Substitutions in a minibinder against a DUF4158 domain-containing protein

Target, the DUF4158 domain-containing protein: MRRTPTISPLKPDQRSFLRRLNQVDGEYLMATGLRDKLAACALVQIGYARRHPVFPHHFVIAAAGEYYLDRIMRAD

Starting binder: MSELERIQIKGSKLMLKHMEKAMGKSPEGIREILSSLAKKIDRGFEREIEKRRAAGASEEEIKQLRVFRRSMLVMVRDVKEDFLKEAA

In silico complex, binder last:
């Protein structure tokens, strides 16, 4: 199977965690387990979330992540 | 964009790579992989701190980098504990 290099869609776990970050509306959310921590790291890697500068388990949605969710909510 | 954001992206890339590698491994394999991650994080921050000092970074900026280094290492420790609990 071959894929072209494009902006990849998020995996289900990543999208789920991103939606939770969006629901707390700019507040930090704790990643509480391996699945959440994996998703959070992936989201930070692509710029959709930011890590708390002091607390290792807390993440907040970034503007790019908000934009992504707005786009998929309008999926054609 | 910001230097902290750049460092977060790089650190999370390393973190994700090693966590994916640790999936399904034995307890000894998990410890080896995440110990390697911790060493890479330490070396990366050491190089970044040296670079910033040479460029004239303030003591406040260096302190912020040390806090962030500590935060990343704590996350590695806690990820290791998560993996080991699942392996037990």
């Amino acid at each position: 199977m071959r894929r072209t290099p494009t902006i990849s869609p998020l995996k289900p776990d990543q999208r789920s965690f991103l939606r939770r970050l969006n629901q707390v509306d700019g507040e930090y959310l704790m990643a509480t387990g391996l699945r959440d921590k994996l998703a959070a790291c992936a989201l930070v890697q692509i710029g959709y979330a930011r890590r708390h500068p002091v607390f290792p388990h807390h993440f907040v949605i970034a503007a790019a992540g908000e934009y992504y969710l707005d786009r998929i909510m309008r999926a054609d | 964009m910001s230097e902290l954001e750049r460092i977060q992206i790089k650190g999370s890339k390393l973190m994700l790579k090693h966590m994916e590698k640790a999936m399904g491994k034995s307890p000894e394999g998990i410890r080896e992989i995440l110990s390697s991650l911790a060493k890479k994080i330490d070396r990366g921050f050491e190089r970044e701190i040296e670079k910033r000092r040479a460029a004239g970074a303030s003591e406040e900026e260096i302190k912020q980098l040390r806090v962030f280094r500590r935060s990343m290492l704590v996350m590695v420790r806690d990820v290791k504990e998560d993996f080991l609990k699942e392996a037990a």

All structures and binding effects described here are computed, and none has been measured.

What does p.Met19Trp, in the binder's first helix, do in the opening round?

Result: It is predicted to be harmless but no help, so the starting design remains the parent, the best design so far. Met19 lies against target Lys37 and Leu38, while the larger tryptophan meets Leu38 and Cys41. Binder Ser12 and Leu16 reach target Gln45 and binder Val79 reaches target Lys37, but binder Met72 leaves target Arg51. The changes appear to cancel out.

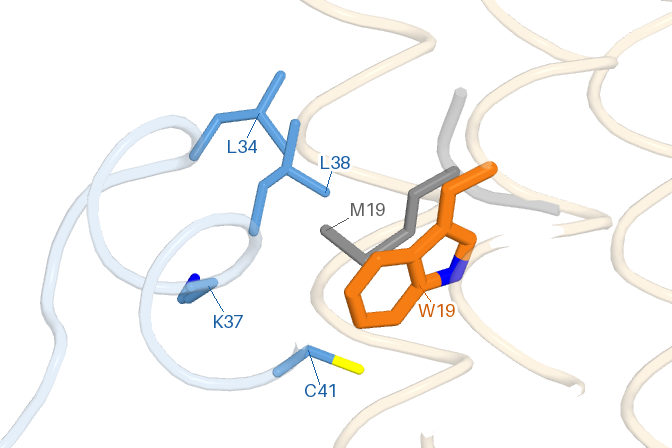
Binder p.Met19Trp, with the old side chain gray, the new one orange, and target Leu34, Lys37, Leu38 and Cys41 blue. The close-ups each come from a single predicted structure, whose polar contacts are dashed; the text counts only contacts that most of the models share.

What happens when p.Met15Tyr in the first helix joins p.Asp82Leu in the third?

Result: The pair brings a large predicted loss and is dropped. In the parent, Met15 rests on target Cys41, and Asp82 touches target Leu34 and forms a salt bridge with target Lys37. The variant cannot be placed reliably on the target. Leucine cannot form that bridge and tyrosine may crowd its site, but their effects cannot be separated.

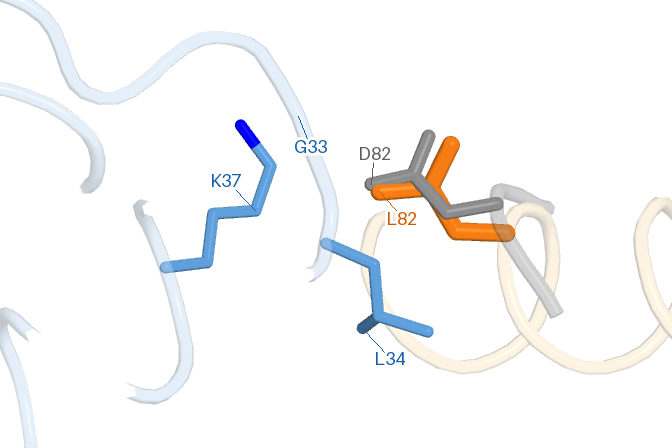
Binder p.Asp82Leu with target Gly33, Leu34 and Lys37.

How do p.Ser71Asp and p.Asp78Asn, both in the third helix, fare together?

Result: This variant is expected to be a much weaker binder, and the parent stays. Ser71 hydrogen-bonds to the backbone of target Val54, and Asp78 lies against target His57 and hydrogen-bonds to it. With both replaced, the binding arrangement is uncertain. Moving a negative charge along the helix may upset its pairing with this target loop, though either substitution could be responsible.

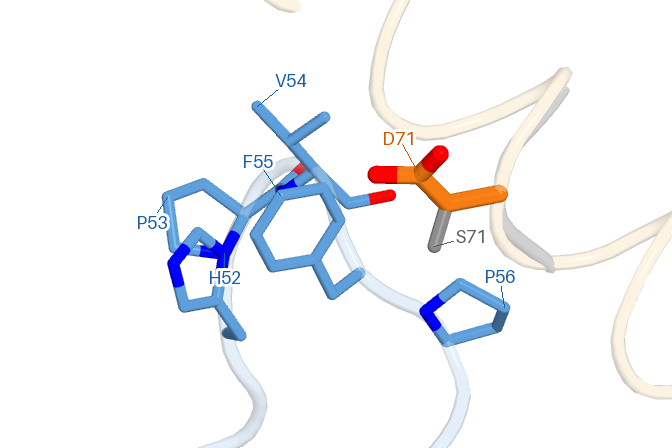
Binder p.Ser71Asp, laid onto the parent's pose, with target His52, Pro53, Val54, Phe55 and Pro56.

What comes of p.Gly44Thr in the binder's second helix?

Result: Predicted affinity increases, and this variant becomes the parent. Neither glycine nor threonine touches the target consistently here, although binder Met75 gains contact with target Cys41. Replacing a flexible glycine may steady the helix and indirectly adjust the binding face, but the contacts alone do not establish a cause.

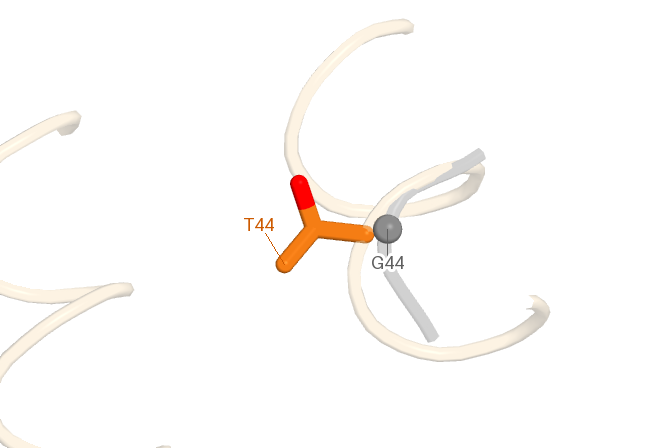
Binder p.Gly44Thr, with no target residue near enough to be drawn.

How does the third helix respond to p.Met72Lys?

Result: The substitution is predicted to be harmful and is not kept. Met72 leans on target Arg51, and lysine puts a second positive charge beside that arginine, so repulsion is a likely cause. Binder Ser12 loses its hydrogen bond to Arg51, and binder Val67 and Ser71 lose packing against target Val54 and Pro56, respectively. New contacts elsewhere, including a salt bridge from binder Glu5 to target Arg50, evidently do not compensate.

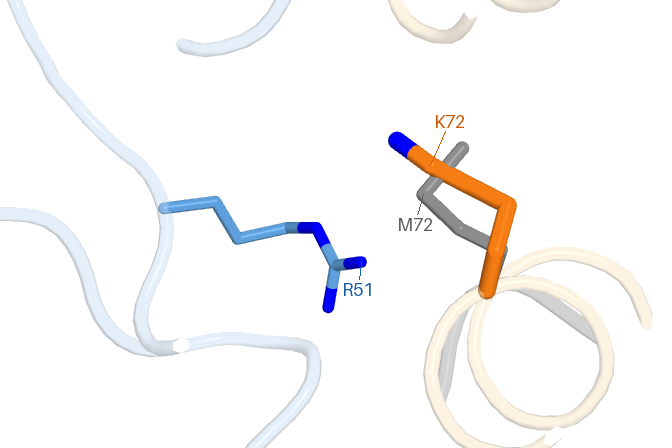
Binder p.Met72Lys with target Arg51.

What is the effect of p.Met15Asp in the first helix?

Result: Predicted affinity decreases, leaving the parent in place. Aspartate keeps methionine's contact with target Cys41 and adds a salt bridge to target Arg51, while binder Met75 loses touch with Cys41. Partly burying a charge where a flexible, nonpolar side chain sat probably costs more than the bridge returns.

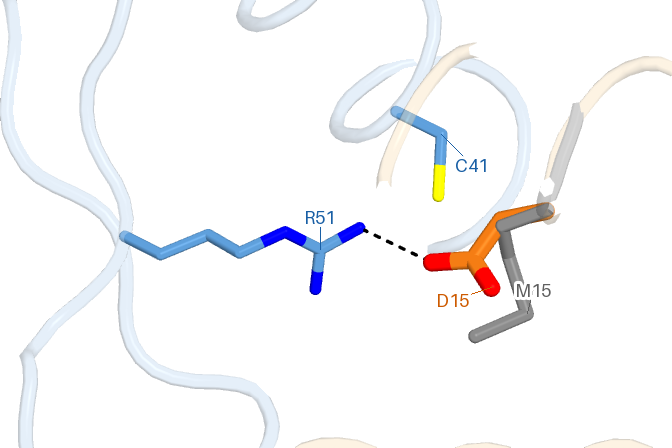
Binder p.Met15Asp with target Cys41 and Arg51.

Does p.Ile9Val, also in the first helix, make a difference?

Result: Predicted affinity is essentially unchanged, and the parent stays. Ile9 sits against target Gln45, whereas valine, one carbon shorter, only grazes target Val44 and Gln45. This suggests that close packing here contributes little.

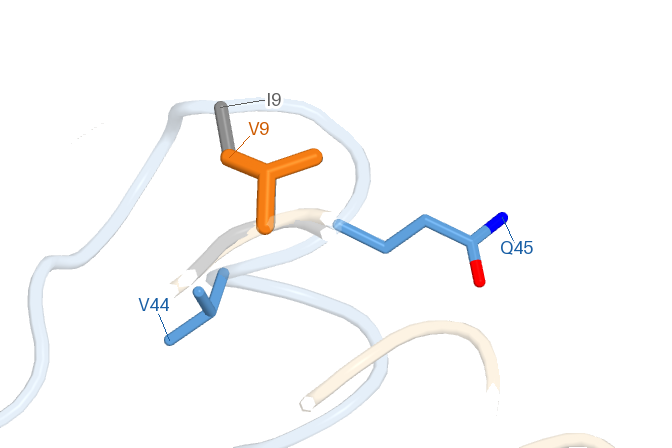
Binder p.Ile9Val with target Val44 and Gln45.

What about p.Asp42Asn in the binder's second helix?

Result: The substitution is predicted to be neutral and is not carried forward. Neither side chain makes lasting contact with the target, so the lost negative charge seems to have had no role in the interface.

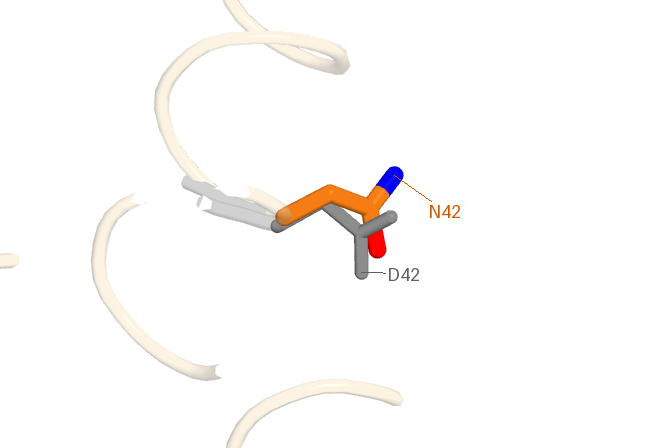
Binder p.Asp42Asn, with no target residue close enough to appear.

What follows from p.Phe68Asp in the third helix?

Result: There is neither a predicted gain nor a loss, so the parent stands. The ring of Phe68 rests against target Pro53, while aspartate instead makes a salt bridge and a backbone hydrogen bond with target Arg51. Binder Ser71 gains a hydrogen bond to Arg51 as binder Ser12 loses one, and shifts its packing from target Pro56 to Val54. Binder Met75 leaves target Cys41. The new polar contacts seem only to repay what is given up.

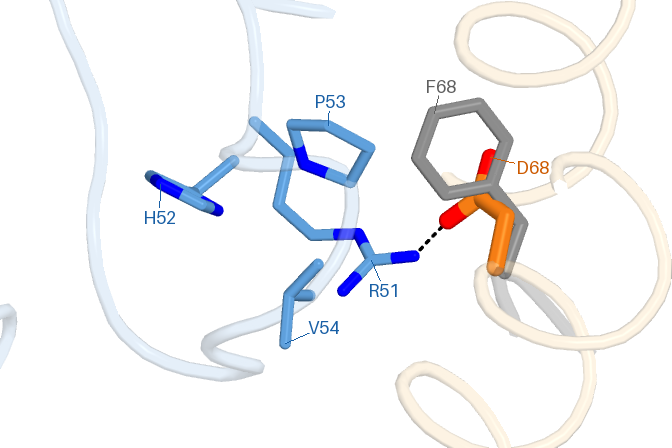
Binder p.Phe68Asp with target Arg51, His52, Pro53 and Val54.

How does p.Met75Phe, further along that helix, turn out?

Result: The variant is expected to be a stronger binder and takes over as the parent. Met75 touches target Lys37, Cys41 and His57. Phenylalanine keeps the first two and exchanges His57 for target Pro56 and Phe59. A rigid aromatic ring plausibly fills this largely nonpolar space between the target's helix, loop and strand better than a slender methionine.

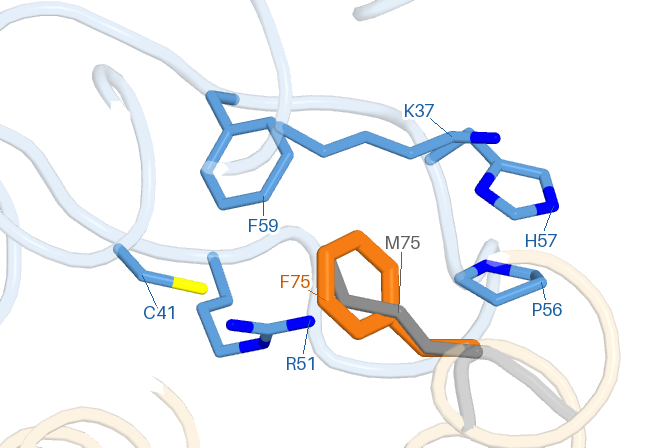
Binder p.Met75Phe with target Lys37, Cys41, Arg51, Pro56, His57 and Phe59.

What does p.Ile9Arg do in the first helix?

Result: It is predicted to be harmless, with no advantage that would displace the parent. Isoleucine's packing against target Gln45 gives way to a hydrogen bond from arginine to that residue's backbone, and binder Val79 loses contact with target Lys37. Taken with the valine round, this suggests that position 9 accepts quite different sizes and charges.

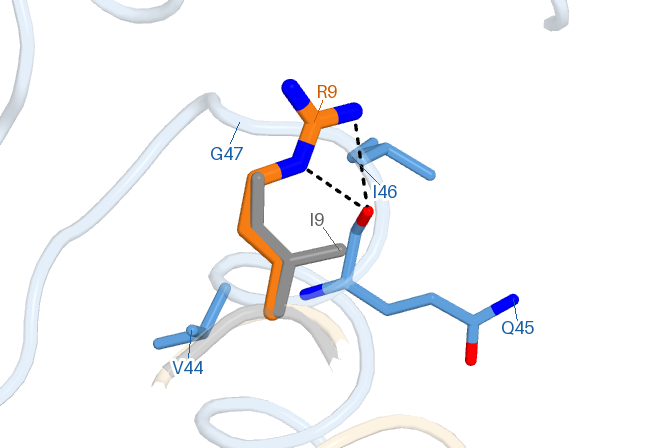
Binder p.Ile9Arg with target Val44, Gln45, Ile46 and Gly47.

What happens with p.Ser71Tyr in the third helix?

Result: Predicted affinity decreases sharply, and the substitution is discarded. Tyrosine lies against target Val54 and Pro56 but gives up serine's hydrogen bond to the Val54 backbone. Binder Val67 and Val74 lose their respective contacts with Val54 and Pro56, despite gains between binder Ser12 and target Gln45 and between binder Phe75 and target His57. The ring probably wedges the helix away from the loop. A need for a small hydrogen-bond donor would also fit the earlier round that included aspartate here.

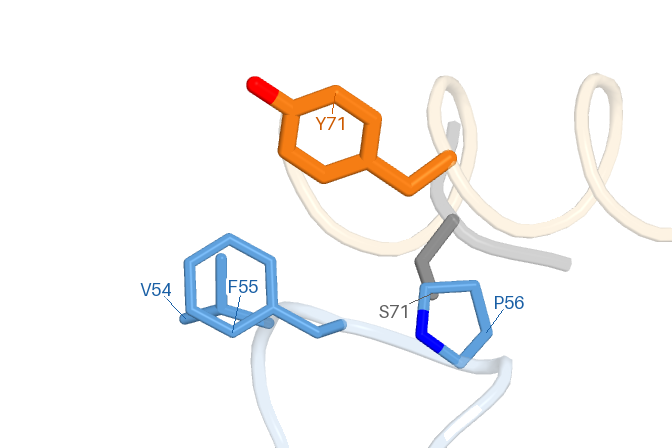
Binder p.Ser71Tyr with target Val54, Phe55 and Pro56.

How does p.Met23Arg, in the loop after the binder's first helix, compare?

Result: The variant is expected to bind about as well as the parent, which is retained. Methionine and arginine both just brush target Leu38, so the position seems too peripheral for its charge to matter. Binder Ser12 trades its hydrogen bond to target Arg51 for contact with target Gln45.

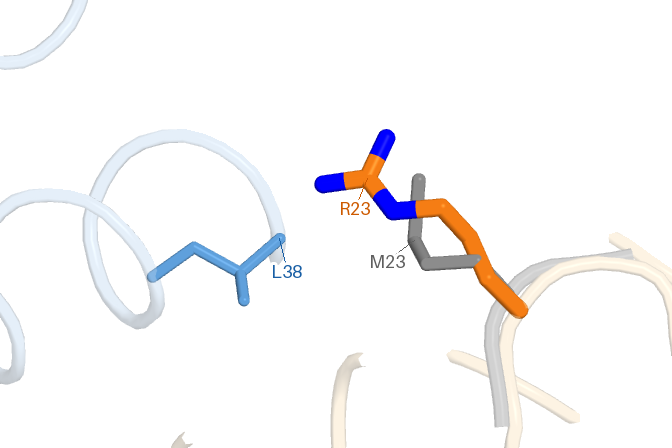
Binder p.Met23Arg with target Leu38.

What do p.Ser12Tyr and p.Met19Tyr do together in the first helix?

Result: Predicted affinity holds level, and neither is adopted. Tyr12 keeps serine's contacts with target Cys41 and Val44 and its hydrogen bond to target Arg51, and adds target Gln45. Tyr19, like the earlier tryptophan, keeps target Leu38 and swaps Lys37 for Cys41. The third helix gains contacts with target Leu38, Arg51 and His57, but binder Gln8 lets go of Arg51 and binder Ile9 of Gln45. The rings appear to redistribute contacts without improving the fit.

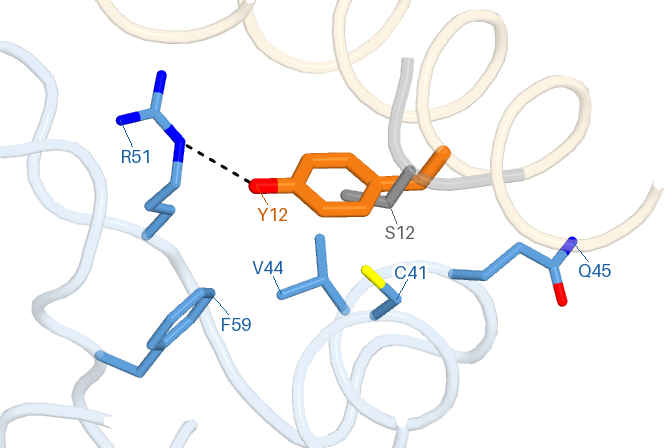
Binder p.Ser12Tyr with target Cys41, Val44, Gln45, Arg51 and Phe59.

What is the outcome of pairing p.Phe68His with p.Val79Ala in the third helix?

Result: The pair gives a predicted gain, and both substitutions enter the new parent. Histidine keeps the contacts that Phe68 makes in the preceding parent with target Arg51 and Pro53, and adds a hydrogen bond to the Pro53 backbone. Val79 rests on target Lys37, whereas alanine only skims target Leu34 and Lys37. Binder Leu4 now meets target Pro53, and binder Ser71 settles against target Val54. The polar ring may anchor the loop, and alanine may favor the helix or relieve crowding, but neither can be credited alone.

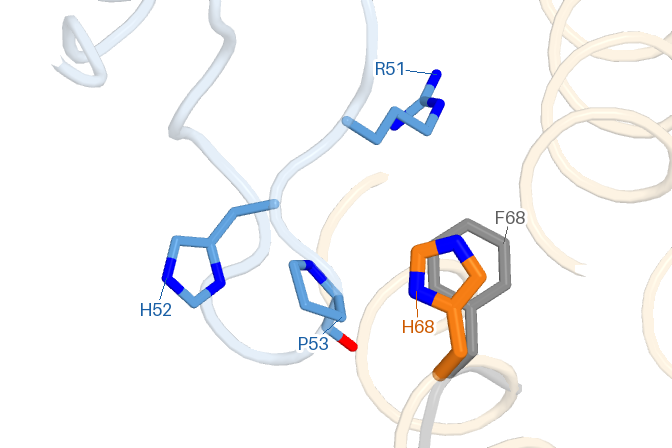
Binder p.Phe68His with target Arg51, His52 and Pro53.

What does p.Met72Val change in the third helix?

Result: The substitution is predicted to be neutral, and the parent is kept. Valine hardly reaches target Arg51, which methionine lies against. Binder Phe75 picks up contact with that arginine, and binder Ser12 and Leu16 reach target Gln45 and Cys41, respectively. Meanwhile, binder Leu4 leaves target Pro53 and Ser12 loses its hydrogen bond to Arg51. Since shortening is tolerated, the predicted loss with lysine probably reflects its charge.

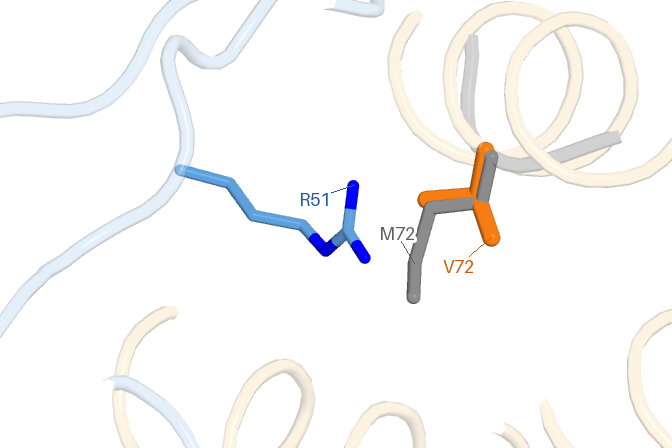
Binder p.Met72Val with target Arg51.

Which design comes out best overall?

It carries p.Gly44Thr, p.Phe68His, p.Met75Phe and p.Val79Ala. It shows a large predicted gain over the starting design, and its interface is modelled with confidence.

Final binder: MSELERIQIKGSKLMLKHMEKAMGKSPEGIREILSSLAKKIDRTFEREIEKRRAAGASEEEIKQLRVHRRSMLVFVRDAKEDFLKEAA

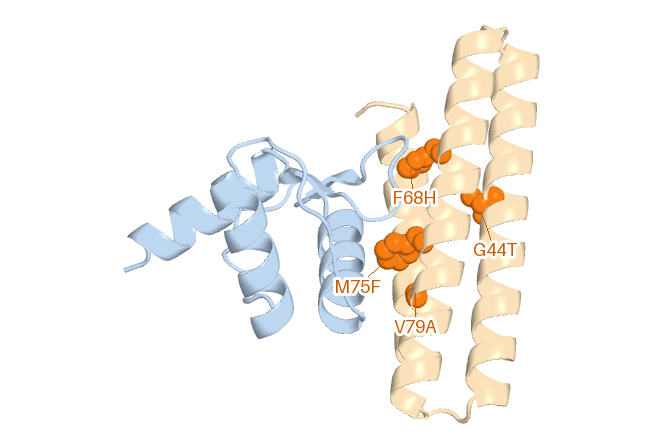
The whole final complex, with the target pale blue, the binder pale orange, and side chains that differ from the start as orange spheres.

What does this target want from a binder?

The predictions favor a third helix fitted closely to the target loop from Pro53 to His57. They prefer a small hydrogen-bond donor at binder position 71, facing the target Val54 backbone, and phenylalanine at 75, among target Lys37, Cys41, Pro56 and Phe59. Histidine at 68 with alanine at 79 is favored as a pair. Binder Asp78 and Asp82, which engage target His57 and Lys37, seem worth keeping, although each was changed only alongside another residue.

In the first helix, binder Gln8 and Ser12 hydrogen-bond to target Arg51, and methionine is the preferred residue of those tried at 15, beside target Cys41. Binder positions 9, 19, 23 and 42 tolerate the changes tried, and threonine is favored over glycine at 44, away from the interface.

The predictions argue against bulk at binder position 71, a positive charge at 72 and a negative charge at 15. Neither new salt bridge from an aspartate to target Arg51 brings a predicted gain, so an added charge pair is no guarantee of a better fit.